# A nanobody against a Deinococcus NucS domain

How can a small protein grip a surface that is largely polar? This site, on an endonuclease NucS domain-containing protein from Deinococcus, spans parts of two helices and the neighbouring loops. It mixes charged and polar side chains, exposed backbone and a little hydrophobic surface. A binder must compensate for the water it displaces from each polar group.

Target sequence: MGLYAQDADGNYVVVELKRNNATQEAVHQLSRYVEAMSNTLPITARVRGILAAPGITRPAALSLERAGLEFREMQALPSARVTAAQPTLF

Starting nanobody: QVQLQESGGGLVQPGGSLRLSCAASGDISRLRGVGWYRQSPGKQRELVATINAAGRTHHVYSVKGRFTISRENAKNAWYLQMNSLKPEDTGVYYCHAVTFSGRESWGQGTQVTVSS

The predicted pose of the binder on its target:
Amino acid sequence: MGLYAQDADGNYVVVELKRNNATQEAVHQLSRYVEAMSNTLPITARVRGILAAPGITRPAALSLERAGLEFREMQALPSARVTAAQPTLF
Amino acid sequence: QVQLQESGGGLVQPGGSLRLSCAASGDISRLRGVGWYRQSPGKQRELVATINAAGRTHHVYSVKGRFTISRENAKNAWYLQMNSLKPEDTGVYYCHAVTFSGRESWGQGTQVTVSS
């Protein structure tokens, strides 16, 4: 699901977390979140979109790059108890 | 890629008005917004006004109440209505476009000269 954050440089960051390999649908969802966030901000504010998943399909990777969005590989954790922990936002 | 063409600059007396136009072409489906910047001789390019895709506007303090940025609904065009012009408004005015992917495009600029 989507998360809001600011990175160390003060950029606004939207993160879409996926448990499995990210597909085109995940890229579309992240894009909608980034556009919604961007519309609440001055056009001079920087907004990043990051898709975080164990992997990404080739069509999704191409779509992500074309949209100017970033991919972050995240290894799926083996235990359900990790899903209760809040990850550190970047 | 977005391509921008400015027009409407010229010579005007103090207190006069001008309307700048910016026409966009190319891949405009993902425009996040448009801004006007200006550059006076010997100075850095500075922001004047912005308008986003939702129609929210921002004007810098030095032009607030005198300049109005707007968008033409049926066309890919933006305007800067400049009223009560002062000599310090003299400069080259640039149209600036930003996409949701963060790509930026600049026009070539249009000269505005406010002088007696």

All structures and outcomes here are computed, so effects on binding are presumably sensible estimates rather than measurements. Numbering runs sequentially along each chain, without an antibody numbering scheme. Every change is in the binder, and each variant is built on and compared with the running best, initially the starting nanobody.

## CDR1 and CDR3 at the target's helices and loop

What happens with glutamate in place of Asp27 and alanine in place of Phe100? Asp27, in CDR1, has no lasting target contact, while Phe100, in CDR3, rests against the target's helical Glu35, Ser38 and Asn39.

Prediction: Binding is predicted to be severely impaired, and no reliable complex emerges. Losing the ring is the likelier cause, though the changes are not separated.

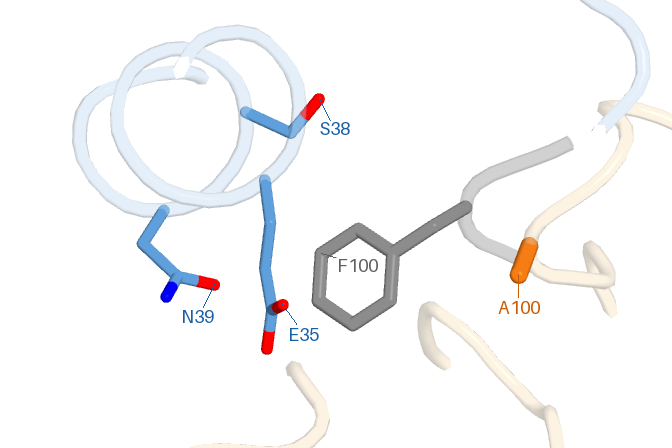
Alanine in place of Phe100 near target Glu35, Ser38 and Asn39, with the old side chain gray, the new one orange and target residues blue. Each close-up shows one of several predicted models, with close polar atoms joined by dashes; the text follows the consensus of the predictions, so the two can differ.

How does tryptophan fare in place of Arg32? This CDR1 arginine lies against target Ser38 and Ile43 and hydrogen bonds to the backbone of Pro42 and Ala45.

Prediction: The change is predicted to be very damaging, leaving the binder's position uncertain. A rigid indole probably cannot reproduce arginine's reach and its spread of hydrogen bond donors.

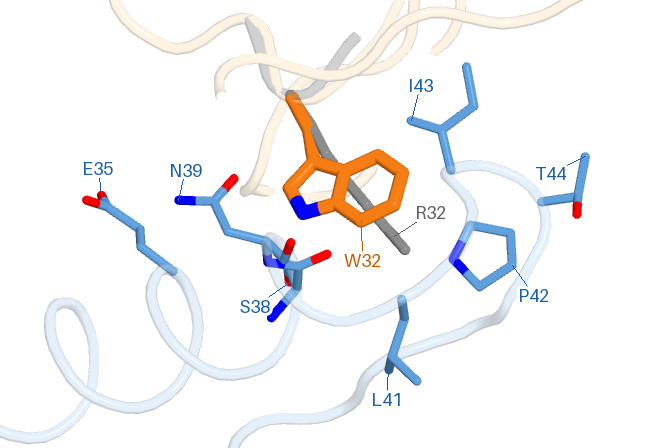
Tryptophan in place of Arg32, overlaid on the earlier pose, near target Ser38, Pro42 and Ile43.

What follows from glycine in place of Val34, isoleucine in place of Thr57 and arginine in place of Phe100? The binder's Val34 grazes target Ile43, Thr57 in CDR2 has no steady partner, and Phe100 covers the Glu35 helix.

Prediction: The variant is predicted to impair binding greatly and finds no dependable placement. Glycine may loosen CDR1, and arginine removes the aromatic ring, so either could contribute.

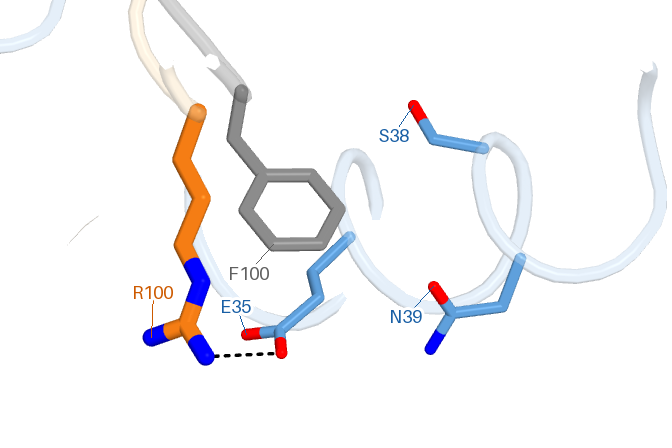
Arginine in place of Phe100, with target Glu35, Ser38 and Asn39.

What about glycine in place of Arg32 with serine in place of Phe100? The old side chains both meet target Ser38, with Arg32 extending to the Ile43 loop and Phe100 to Asn39.

Prediction: This pair is predicted to be highly damaging, with no trustworthy binding mode. Two large side chains give way to tiny ones, presumably removing much of the contact surface.

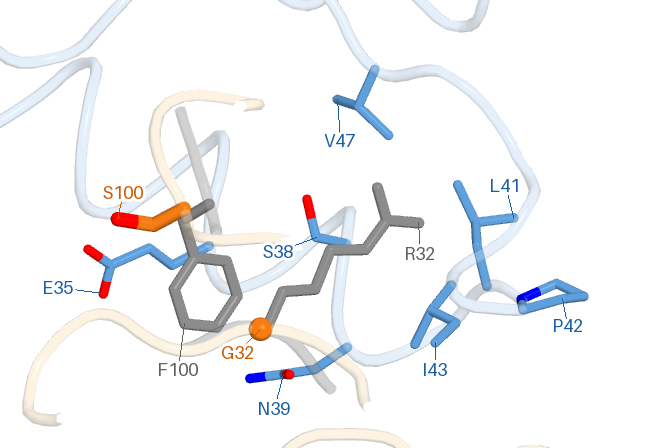
Glycine in place of Arg32 and serine in place of Phe100, overlaid on the earlier pose, near target Ser38, Asn39 and Ile43.

What does arginine in place of Phe100 do alone? The ring it replaces lies over target Ser38, Asn39 and the acidic Glu35.

Prediction: Even alone, it is predicted to impair binding sharply, and the complex is unresolved. A possible salt bridge to Glu35 seems a poor substitute for a flat aromatic face.

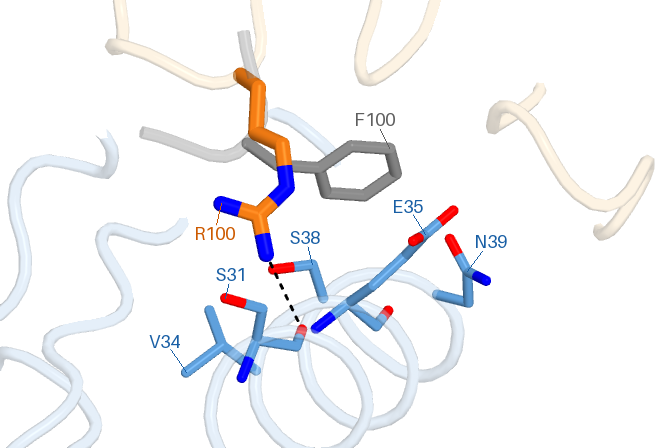
Arginine in place of Phe100 beside target Val34, Glu35, Ser38 and Asn39.

How do tyrosine in place of Arg32, asparagine in place of Gly35 and threonine in place of Ser101 combine? Arg32 bonds to the target loop's backbone, Gly35 brushes target Ile43, and Ser101 in CDR3 sits against target Ala67.

Prediction: Heavy damage to binding is predicted, without a credible arrangement of the partners. Tyrosine probably cannot match arginine's hydrogen bonding, but added bulk at the other positions may also matter.

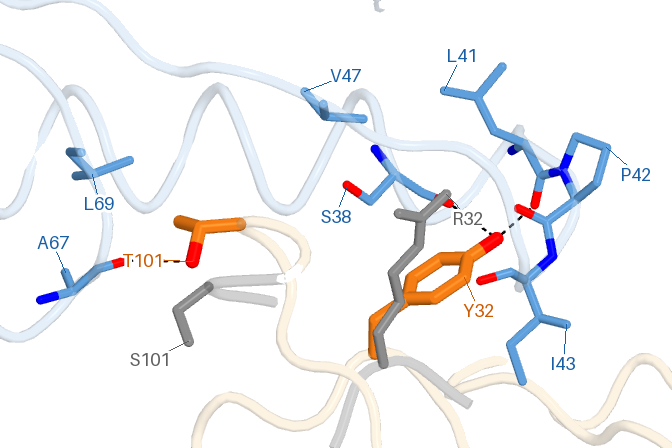
Tyrosine in place of Arg32 and threonine in place of Ser101, with target Ser38, Ile43 and Ala67.

## CDR2 and the contact with target Ala67

What comes of glycine in place of Ile51 and lysine in place of Ser101? Ile51, in CDR2, only skims target Ile43, and Ser101 meets target Ala67.

Prediction: The variant is predicted to impair binding, and its placement is uncertain. Glycine may weaken the support under CDR2, or lysine may fit poorly beside Ala67.

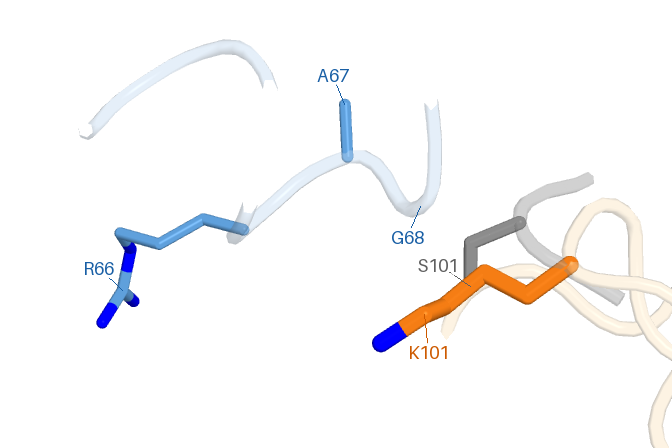
Lysine in place of Ser101, with target Arg66, Ala67 and Gly68.

What is the effect of isoleucine in place of Arg56 and alanine in place of Ser101? Arg56, in CDR2, makes glancing contact with target Asn39, while Ser101 lies on target Ala67.

Prediction: The pair is predicted to improve binding and becomes the running best. Ile56 still only brushes Asn39 and Ala101 still meets Ala67, so the contacts do not explain the gain. Less polar side chains may be cheaper to bury, but neither change can be credited alone.

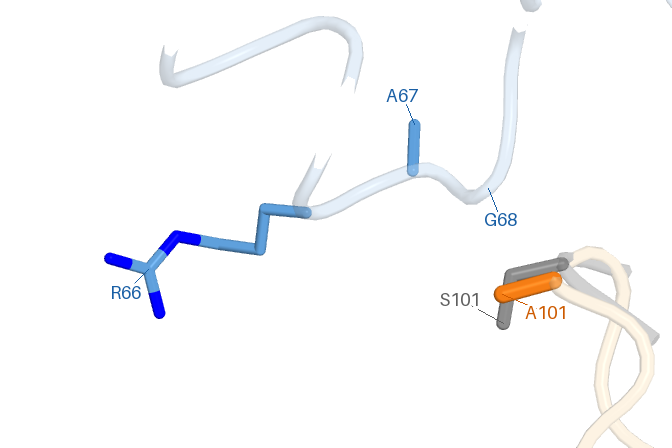
Alanine in place of Ser101, with target Arg66, Ala67 and Gly68.

How does proline behave in place of Ala101? The alanine rests against target Ala67, at a helix end.

Prediction: Proline is predicted to be severely damaging, and no convincing complex forms. It restricts the backbone and removes an amide hydrogen, which may distort CDR3 right beside Phe100.

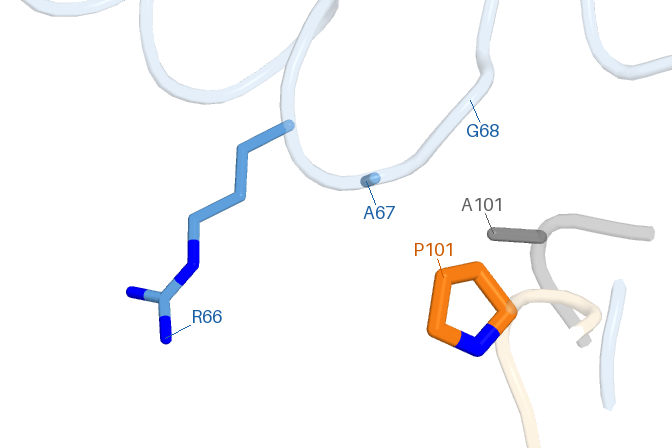
Proline in place of Ala101, with target Arg66, Ala67 and Gly68.

What about tyrosine in place of Asn52? This CDR2 asparagine hydrogen bonds to the backbone of target Asn39.

Prediction: The change is predicted to impair binding greatly, leaving the docking in doubt. The long ring probably cannot put a donor where the compact amide does.

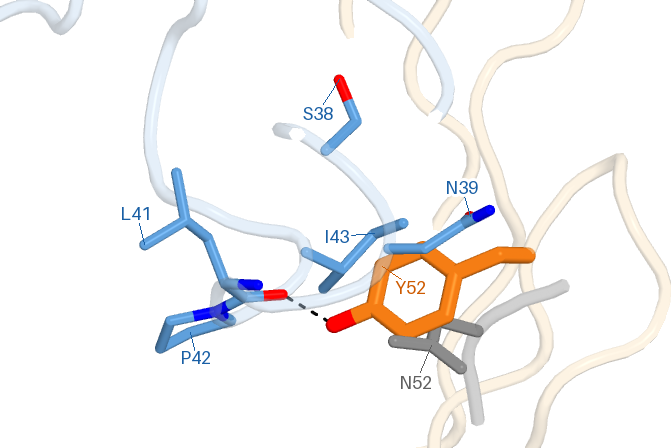
Tyrosine in place of Asn52, near target Asn39, Leu41 and Ile43.

What results from arginine in place of Ile56, with isoleucine in place of both Thr57 and Ala101? Ile56 grazes target Asn39, Thr57 has no regular contact, and Ala101 meets target Ala67.

Prediction: The combination is predicted to be very damaging and yields no reliable orientation. Arg56 merely restores the starting residue, so suspicion falls on the isoleucines, particularly the branched bulk beside Ala67.

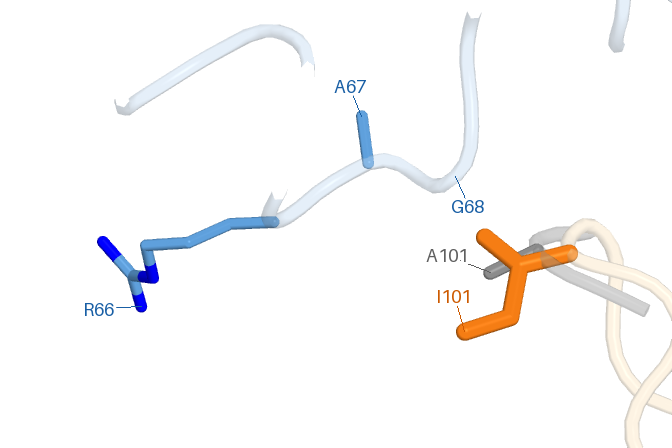
Isoleucine in place of Ala101, with target Arg66, Ala67 and Gly68.

## Around the target's Glu35 helix and Ile43 loop

How does isoleucine compare in place of Phe100? The phenylalanine lies across target Glu35, Ser38 and Asn39.

Prediction: Isoleucine is predicted to impair binding drastically, with no settled position for the binder. Hydrophobicity alone seems insufficient, probably because a branched chain cannot cover the helix as a ring does.

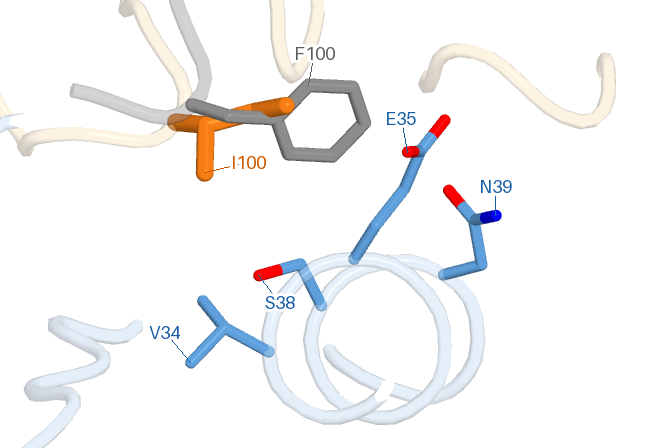
Isoleucine in place of Phe100, with target Glu35, Ser38 and Asn39.

What does serine do in place of Gly35? This binder glycine has only marginal contact with target Ile43.

Prediction: The change is predicted to be damaging. Ser35 keeps the same faint contact, so the reason is unclear, though even a small side chain may crowd its neighbours.

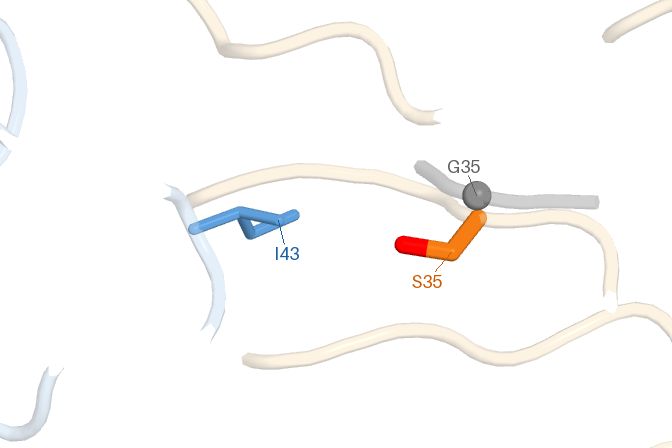
Serine in place of Gly35, with target Ile43.

What happens with asparagine in place of Arg30? This CDR1 arginine forms a salt bridge with target Glu35.

Prediction: Asparagine is predicted to impair binding. It hardly reaches Glu35, and the binder's Ala101 also loses contact with target Ala67. The salt bridge may therefore help seat the whole nanobody.

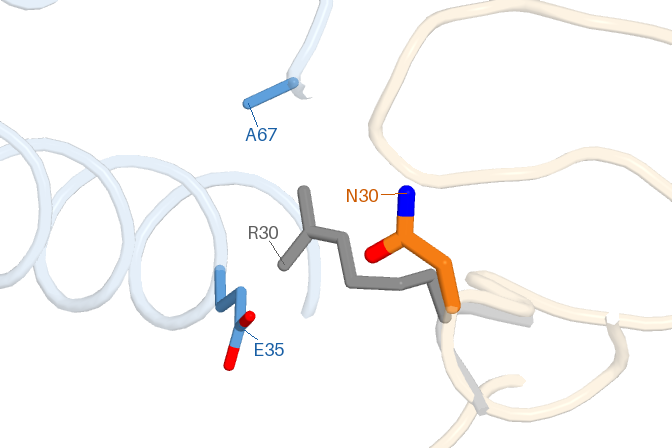
Asparagine in place of Arg30, with target Glu35 and Ala67.

What about aspartate in place of Val98? The valine, in CDR3, lightly touches target Ile43.

Prediction: This is predicted to be highly damaging, and no dependable complex results. Although target Arg46 is nearby, burying a carboxylate beside hydrophobic Ile43 is probably costly.

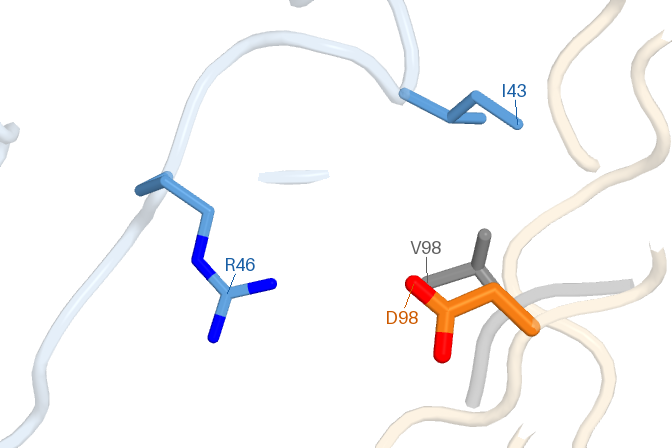
Aspartate in place of Val98, with target Ile43 and Arg46.

How do lysine in place of Arg32 and serine in place of Gly33 fare? Arg32 lies on target Ser38 and Ile43 and bonds to the loop backbone, while Gly33 skims Ile43.

Prediction: The variant is predicted to impair binding severely, and its binding mode is undefined. Lysine keeps the charge but lacks the broad guanidinium group, which may be what the loop needs. Serine could also crowd Ile43.

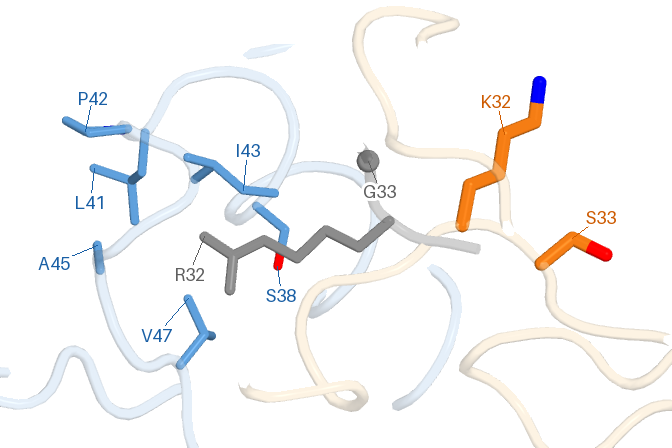
Lysine in place of Arg32 and serine in place of Gly33, with target Ser38, Pro42, Ile43 and Ala45.

What does tyrosine do in place of Phe100? The existing ring contacts target Glu35, Ser38 and Asn39.

Prediction: Tyrosine is predicted to improve binding greatly, and this variant becomes the running best. Tyr100 retains those contacts and adds a hydrogen bond to Asn39. The gain likely comes from keeping the aromatic face while offering a hydroxyl to a polar surface.

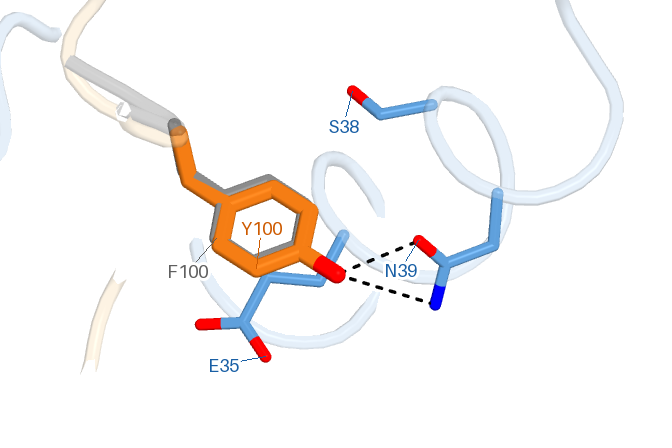
Tyrosine in place of Phe100, with target Glu35, Ser38 and Asn39.

## CDR2 and CDR3 along the target's loop and strand

What follows from glutamate in place of Thr57, aspartate in place of His58 and asparagine in place of Gly102? None of these residues, the first two in CDR2 and the last in CDR3, has a persistent target contact.

Prediction: Together they are predicted to be advantageous, and all are carried into the running best. Asn102 lies against target Arg46 and hydrogen bonds to the backbone of Val47. Asp58 grazes target Pro42 and Thr44, while Glu57 still has no steady partner. Elsewhere, binder Ala54 now meets target Asn39, and binder Arg103 bonds to the backbone of target Glu65. Asn102 is a plausible contributor, but its effect is not isolated.

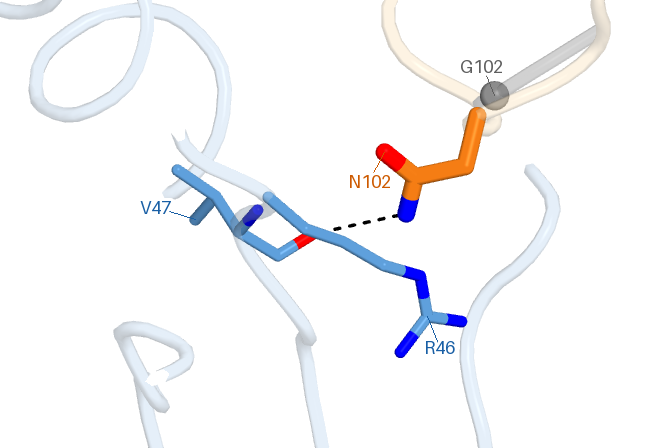
Asparagine in place of Gly102, with target Arg46 and Val47.

What comes of tyrosine in place of Asn52 and phenylalanine in place of Asp58? Asn52 now bonds to the backbone of target Asn39 and Leu41, and Asp58 brushes target Pro42 and Thr44.

Prediction: The pair is predicted to be very damaging. Tyr52 lies against target Ile43 and bonds to its backbone, while Phe58 finds no stable contact. Binder Arg32 gains a bond to the target's Leu41 backbone, Val98 presses on target Ile43, and Asn102 adds a backbone hydrogen bond with target Arg46. However, binder Ala54, Ile56 and Ala101 lose their packing on target Asn39, Thr40 and Ala67, respectively. Tyrosine, already predicted to be damaging here alone, probably shifts the binder into a poorer fit.

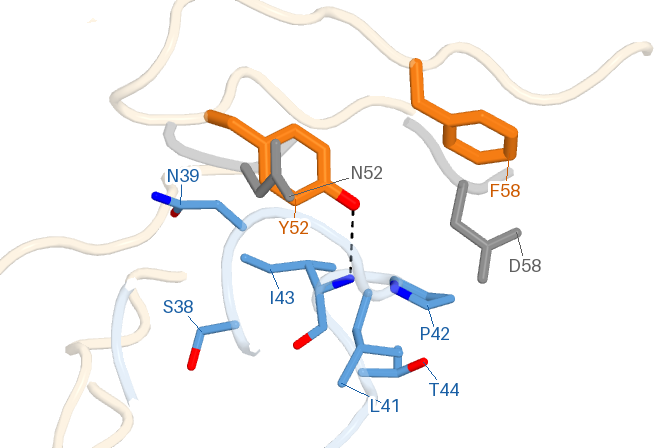
Tyrosine in place of Asn52 and phenylalanine in place of Asp58, with target Asn39, Leu41, Pro42, Ile43 and Thr44.

## The whole interface

The overall best design carries Ile56, Glu57, Asp58, Tyr100, Ala101 and Asn102. It is predicted to bind far better than the starting nanobody, with a confidently modelled interface.

Final sequence: QVQLQESGGGLVQPGGSLRLSCAASGDISRLRGVGWYRQSPGKQRELVATINAAGIEDHVYSVKGRFTISRENAKNAWYLQMNSLKPEDTGVYYCHAVTYANRESWGQGTQVTVSS

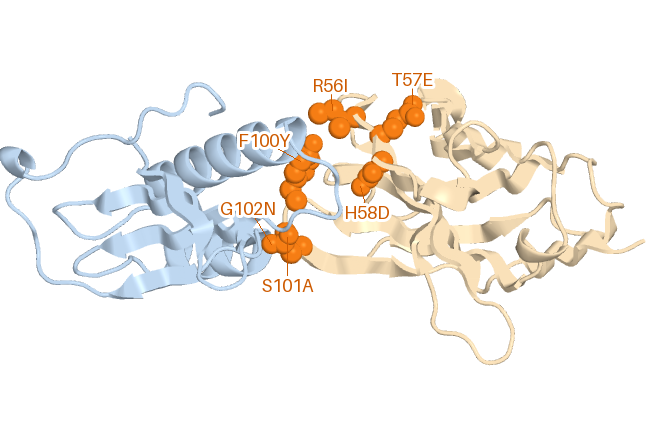
The final complex, with the target pale blue, the binder pale orange and side chains that differ from the start as orange spheres.

Along the target's Glu35 helix, the predictions favor an aromatic ring at binder position 100, best of all a tyrosine that bonds to Asn39, and arginine at position 30 to pair with Glu35. For the target's Ile43 loop, they favor arginine at 32 and asparagine at 52, both bonding to exposed backbone. Binder Thr50 rests on target Ile43, Ala54 on Asn39, and Ile56 on Thr40 and Pro42.

On the other flank, the favored design places a small alanine at 101 against target Ala67, while binder Asn102 and Arg103 bond to the target backbone at Val47 and at Glu65 and Arg66, respectively. Support for Ile56, Glu57, Asp58, Ala101 and Asn102 comes only from combined changes.

The predictions argue against a nonaromatic residue at binder position 100, replacing Arg30 or Arg32, tyrosine at 52, proline or probably bulk at 101, serine at 35 and a negative charge at 98. Overall, they favor closely fitted side chains that cover the helix and satisfy the target's exposed backbone.